Editing an antibody Fv against prephenate dehydrogenase

The target was prephenate dehydrogenase from Alteromonadaceae, possibly a single domain of it: MLNILENIRQNLALAYEKAQECDQILDQLQQNGQGKFSAIFTDGFVTQATRFKPYVEEIAQDFYPYTQLSEAQQQQIEPQVLAAIVVKLEKVFSTQAKFQQSVSEAE

The starting Fv, with residues numbered sequentially along each chain: VH: QVQLQQPGAELVKPGASVKLSCKASGYKFTESIIHWVKQRPGHGLEWIGEIWIEFNLINYNEKIQKKATLTADKSSSTAFMQLSSLTSEDSAVYYCARQTFNQFLGVWGAGTTVTVSS VL: DILLTQSPAILSVSPGERVSFSCRASQSVSDQLHWYQQRTNGSPRLLIKYATERVSGIPSRFSGSGSGTDFTLSINSVESEDIANYYCQQSNGLPRTFGSGTKLEIK

Folding the sequences together gives this model.
């Protein structure tokens, strides 16, 4: 169980780093008057934002209680609870990859 | 070895603000949750809040009047707590403490003594 | 808020005696209960995490027990260096809360 939680933390950290990169590009596009800015995700998140970092922060908030558990309590986590966190992470990674590809192709 | 460095003392006037620092060394700062704890003379320990540095996730003690703002600077490995609108009730020792994944508050700073006097 | 009631306020014992510190929570905190020692003019020192887990470097004379609402810190043979205030703290809910403390004195 601890290895699964550590893997989620590592992927969350990676998603956050990619969010900083993507959000810097989005900031530049907005400063240049380029593109239209609406919520990045229309479904699957409570957050509604034009940047990636707030969505990764929502996932971090979802994950936070599991970082607080003793090793004994971690052994008792239901797998479907963690699956919901992973689904959100996968949506973020997929959309970040598509965004970065679209920026690369426009160059 | 892990250390949290805090300045020893701050003298401030009523109504002013102060920004307390907690500099981490000997460990990955970004993997830390930094807690802040207040101790008034003759009183016990009061939890102020916590910040999960990696994701800028902050929880405050909502049961006391909010005087604290928690921030961090990853490049200097420093956590900050700004206290605003200071009164004599805010004279205390303020500790920072570190939590990591699978461990609890095992590392504490030496504390900063804040004295609010006119 | 989860109230932690520590009793008694002062424990006065002779060297070599066994001593027990009580902490009662106003609602279940599962195993999310931690014990700290604070010597005069010192910072808090974590002794026991998650109710029963002694931290590396803490002498084996310290032990913790309990779960849910009733918790005990024990020193099986008190030494003069154990003169301090002892605090329990819960991490099961927000805000995190500390008990009022028990002062240990040596006769």

Nothing was measured experimentally; all structures and effects on binding are computational predictions.

Trial 1. With phenylalanine in place of VH Asn102, the modelled interface deteriorated sharply. This CDR-H3 asparagine had only grazed the target's Leu2 and Gln74, and the variant had no reliable bound arrangement. Such slight contacts explain little, though the ring may have been too bulky.

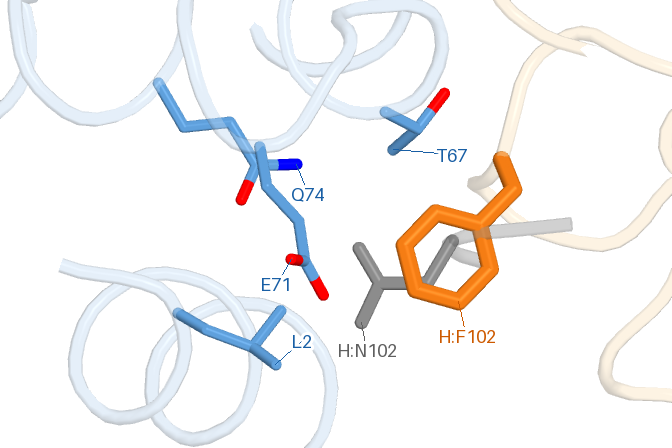
Phenylalanine in place of VH Asn102, overlaid on the earlier pose near target Leu2 and Gln74 (old side chain gray, new orange, target blue). Here and below, any dashes link polar atoms that lie close in one sampled model; the text counts only contacts that most of the models share.

Trial 2. Glutamate in place of VL Gln32 caused a large deterioration in the modelled interface, leaving the Fv's placement uncertain. The CDR-L1 glutamine had hydrogen-bonded to target Gln73 and the backbone of Gln68. Glutamate has a similar shape but is charged and lacks the amide's hydrogen-bond donor, which probably mattered.

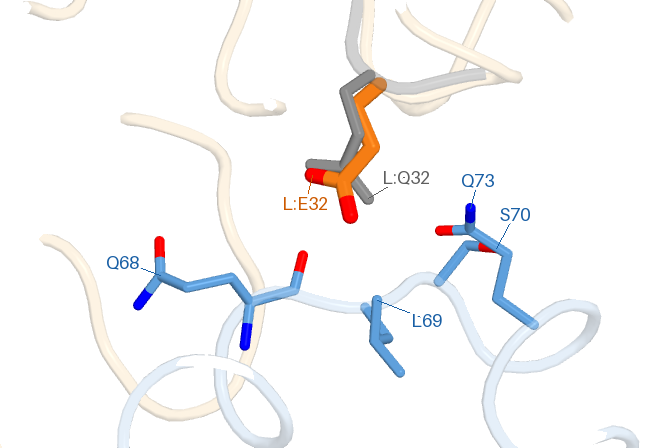
Glutamate in place of VL Gln32, overlaid near target Gln68 and Gln73.

Trial 3. Leucine replaced VH Glu50, lysine VH Glu54 and leucine VH Phe55, and the modelled interface deteriorated greatly. No dependable complex emerged. In CDR-H2, Glu50 had hydrogen-bonded to target Tyr64, Glu54 had formed a salt bridge with Arg9, and Phe55 had rested against Leu12, Ala13, Tyr16 and Ala60. Lost bonding, charge repulsion or reduced packing could each have contributed.

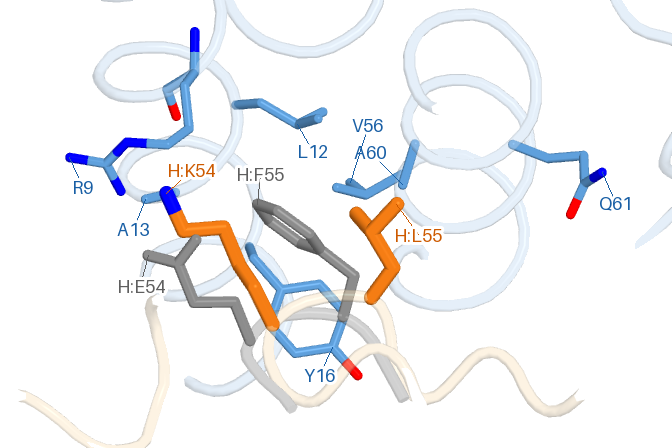
Lysine and leucine in place of VH Glu54 and Phe55, overlaid near target Arg9, Leu12 and Tyr16.

Trial 4. Proline in place of VH Ile33, glutamate in place of VH Phe55 and serine in place of VL Glu53 made the modelled interface deteriorate severely. Ile33 had leaned on target Tyr64, while Glu53 had only brushed Ser70. A charge in Phe55's hydrophobic patch is a plausible cause, as is proline's constraint on the backbone, but no trustworthy complex was available to inspect.

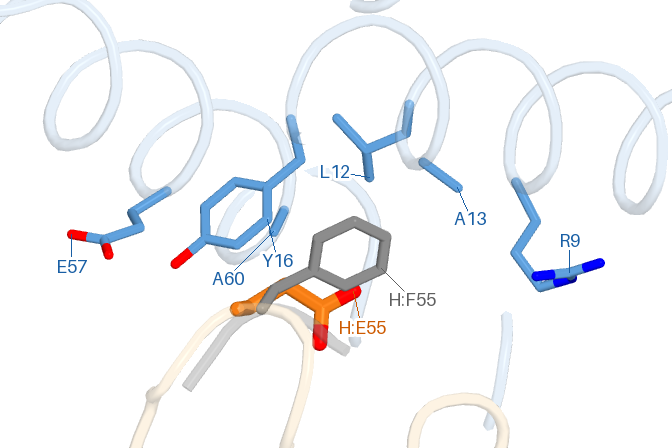
Glutamate in place of VH Phe55, overlaid near target Leu12, Ala13 and Tyr16.

Trial 5. This trial put tyrosine in place of VH Glu31, serine in place of VH Asn56 and isoleucine in place of VL Asp31. The modelled interface deteriorated steeply, and the binding position became unclear. Glu31 had formed a salt bridge with target Arg9, Asp31 had hydrogen-bonded to Ser70, and Asn56 had scarcely reached Tyr16. Removing either acidic partner may have been costly.

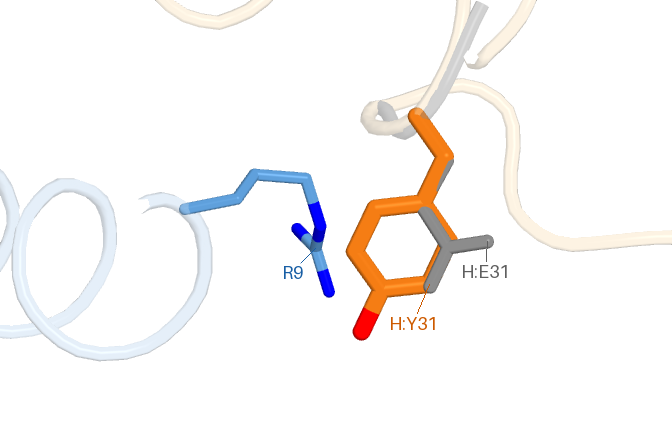
Tyrosine in place of VH Glu31, overlaid near target Arg9.

Trial 6. Histidine in place of VL Ser30 left the modelled interface essentially unchanged, and the starting design remained the running best. The serine's hydrogen bond to target Gln73 gave way to a glancing contact, suggesting that this bond was dispensable. VH Glu31 also came near the like-charged target Glu6.

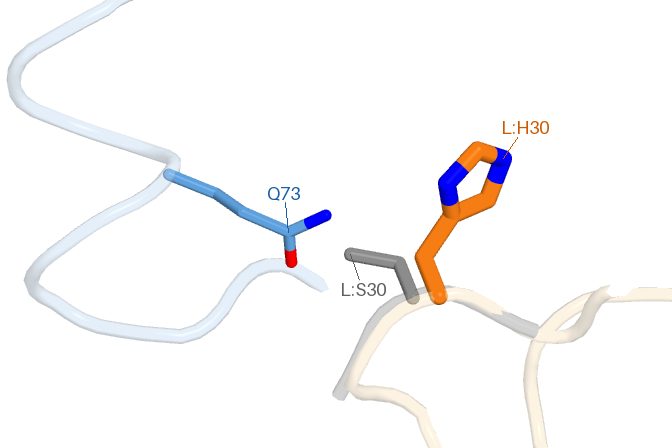
Histidine in place of VL Ser30, beside target Gln73.

Trial 7. When histidine replaced VH Phe55, tryptophan VH Phe101 and serine VL Asp31, the modelled interface deteriorated heavily. No convincing complex formed. Phe101, in CDR-H3, had sat against the target's Leu2, Leu5, Phe63 and Thr67, where tryptophan may have been too large. The more polar ring at VH 55 or the altered partner for target Ser70 could equally have been responsible.

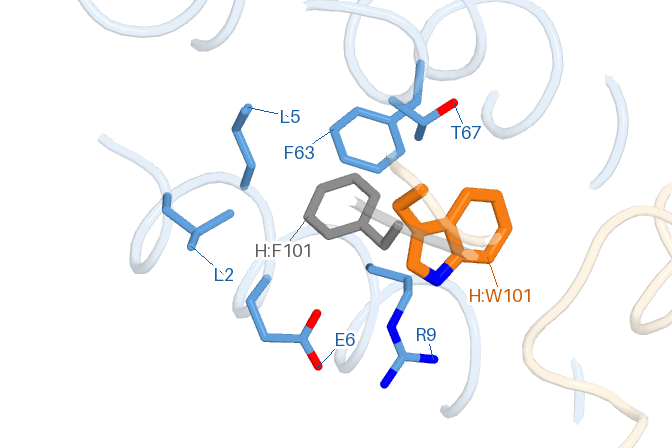
Tryptophan in place of VH Phe101, overlaid near target Leu2, Leu5, Phe63 and Thr67.

Trial 8. With phenylalanine in place of VH Ile33, arginine in place of VL Asn92 and lysine in place of VL Gly93, the modelled interface improved, and all three entered the running best. The new CDR-H1 ring kept isoleucine's contact with target Tyr64 and also reached Thr67. Neither CDR-L3 position touched the target consistently, before or after, but nearby VL Arg96 gained hydrogen bonds to target Tyr64 and Gln68. Meanwhile, VH Phe101 lost target Leu5, and VL Gln32 lost its bond to target Gln73. Broader packing or a shifted CDR-L3 may have helped; no edit was tested alone.

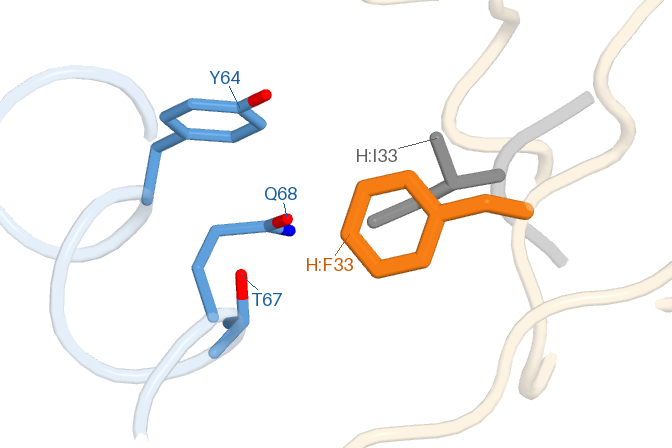
Phenylalanine in place of VH Ile33, beside target Tyr64, Thr67 and Gln68.

Trial 9. Methionine in place of VH Phe101 improved the modelled interface and was carried forward. The phenylalanine had by then been resting on target Arg9 and Thr67; methionine kept these and added Leu5 and Glu6. Its flexible hydrophobic chain probably followed the helical surface better than a rigid ring. VL Asp31 lost a hydrogen bond to target Gln73.

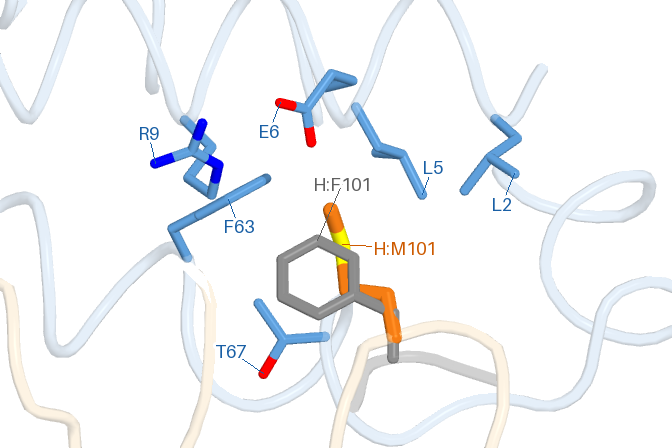
Methionine in place of VH Phe101, beside target Leu5, Glu6, Arg9 and Thr67.

Trial 10. Tyrosine replaced VH Asn59, arginine VL Tyr50 and histidine VL Leu94, whereupon the modelled interface deteriorated markedly. Tyr59 and His94 turned faint contacts with target Tyr64 into packing, and His94 added a hydrogen bond to it. However, the CDR-L2 tyrosine had bonded to the target's Gln68 backbone and covered Leu69 and Ser70, whereas arginine kept only Ser70. VH Phe33, VH Met101 and VL Ser30 also lost contacts. These losses apparently outweighed the gains.

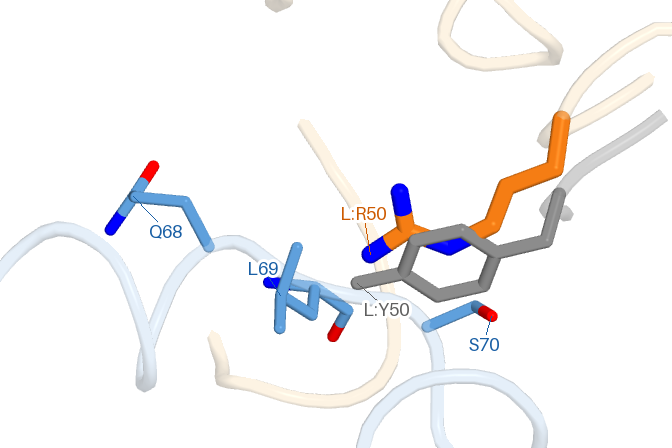
Arginine in place of VL Tyr50, beside target Gln68, Leu69 and Ser70.

Trial 11. Threonine in place of VL Tyr50, on its own, deteriorated the modelled interface by a wide margin. It made no lasting target contact, probably being too short to reach the Leu69–Ser70 loop. Hydrogen bonds from VH Gln99 to target Gln68 and from VL Arg96 to target Tyr64 also disappeared, although VL Leu94 settled against Tyr64. The tyrosine thus seemed to steady its surroundings too.

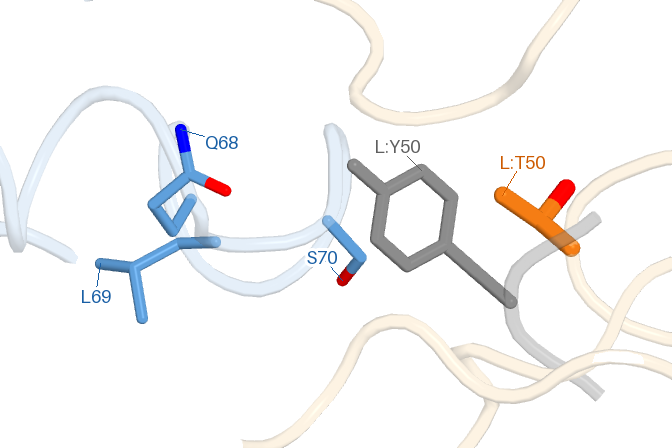
Threonine in place of VL Tyr50, with target Gln68, Leu69 and Ser70.

Trial 12. Glutamate in place of VH Gln103 improved the modelled interface and joined the running best. Neither side chain at this CDR-H3 position had persistent contact with the target. Elsewhere, VH Glu31 gained packing against target Arg9. The effect was presumably indirect, and the contacts leave it largely unexplained.

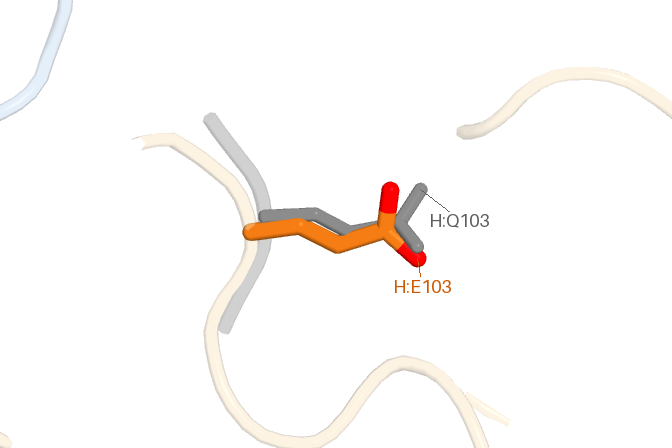
Glutamate in place of VH Gln103, with no target residue close enough to draw.

Trial 13. Given methionine in place of VL Leu94, the modelled interface held about level, so leucine stayed. Methionine lay against target Tyr64, which leucine had hardly touched. Extra packing on this already well-surrounded ring appeared to add little.

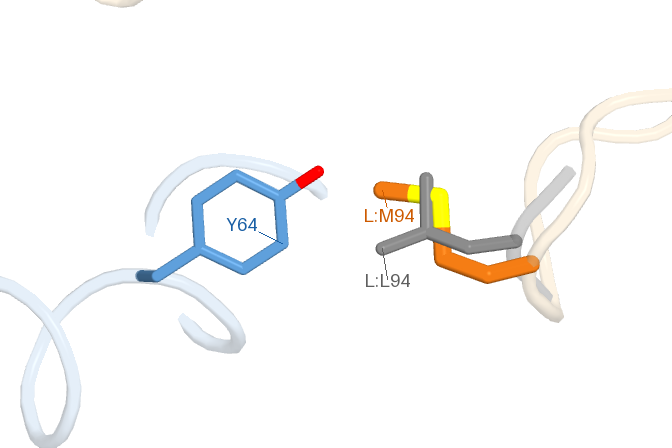
Methionine in place of VL Leu94, beside target Tyr64.

Trial 14. Methionine in place of VH Phe33, asparagine in place of VH Leu57 and arginine in place of VH Asn102 brought a major deterioration of the modelled interface. The Fv could not be placed reliably. Phe33 had covered target Tyr64 and Thr67, Leu57 had contacted Glu57 and Ala60, and Asn102 had skimmed Leu2. Lost hydrophobic packing may have been responsible, or bulk at VH 102, as suspected in trial 1.

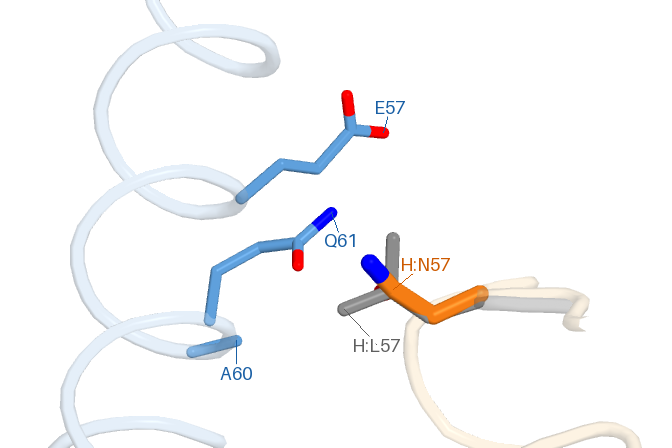
Asparagine in place of VH Leu57, overlaid near target Glu57, Ala60 and Gln61.

Trial 15. With leucine in place of VH Phe55, arginine in place of VL Gln32 and methionine in place of VL Tyr50, the modelled interface deteriorated strongly. No credible bound arrangement remained. Phe55 had filled its hydrophobic patch and bonded through its backbone to target Tyr16, while Gln32 and Tyr50 had both bonded to the target's Gln68 backbone. The edits' separate effects could not be resolved.

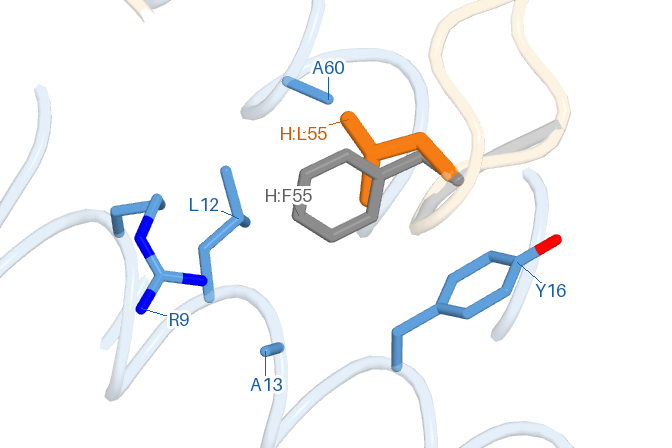
Leucine in place of VH Phe55, overlaid near target Leu12, Ala13, Tyr16 and Ala60.

The overall best design came from trial 12 and carried VH Phe33, Met101 and Glu103 with VL Arg92 and Lys93. Its modelled interface was confidently predicted and greatly improved over the start: VH: QVQLQQPGAELVKPGASVKLSCKASGYKFTESFIHWVKQRPGHGLEWIGEIWIEFNLINYNEKIQKKATLTADKSSSTAFMQLSSLTSEDSAVYYCARQTMNEFLGVWGAGTTVTVSS VL: DILLTQSPAILSVSPGERVSFSCRASQSVSDQLHWYQQRTNGSPRLLIKYATERVSGIPSRFSGSGSGTDFTLSINSVESEDIANYYCQQSRKLPRTFGSGTKLEIK

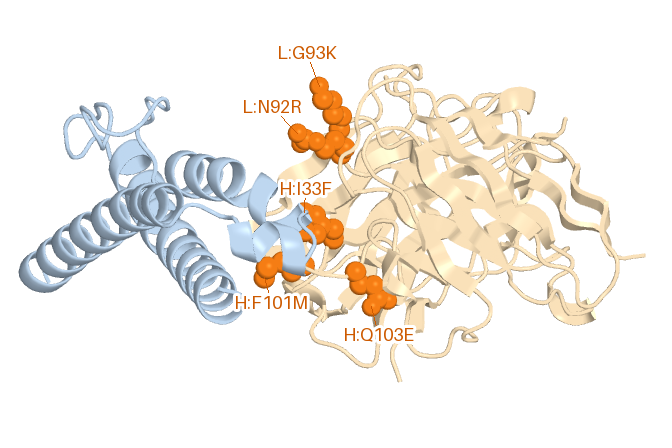
The final complex, with the target pale blue, the binder pale orange and changed side chains as orange spheres.

The predictions favor surrounding target Tyr64 and Thr67 with aromatic rings at VH 33 and 52, and supplying hydrogen bonds to target Tyr64 and Gln68 from VH Glu50, VH Gln99 and VL Arg96. They favor flexible methionine at VH 101 against the target's first helix, glutamate at VH 31 facing target Arg9, and glutamate at VH 103 for reasons that remain unclear. Along the target's Gln68–Ser70 stretch, they favor a neutral amide at VL 32, tyrosine at VL 50 and, less certainly, aspartate at VL 31. Phenylalanine at VH 55 appears suited to the target's Leu12–Tyr16 patch, though it was only changed alongside other residues. The predictions disfavor bulk at VH 102, charge at VL 32 and shortening VL Tyr50, and suggest little reward for extra packing at VL 94.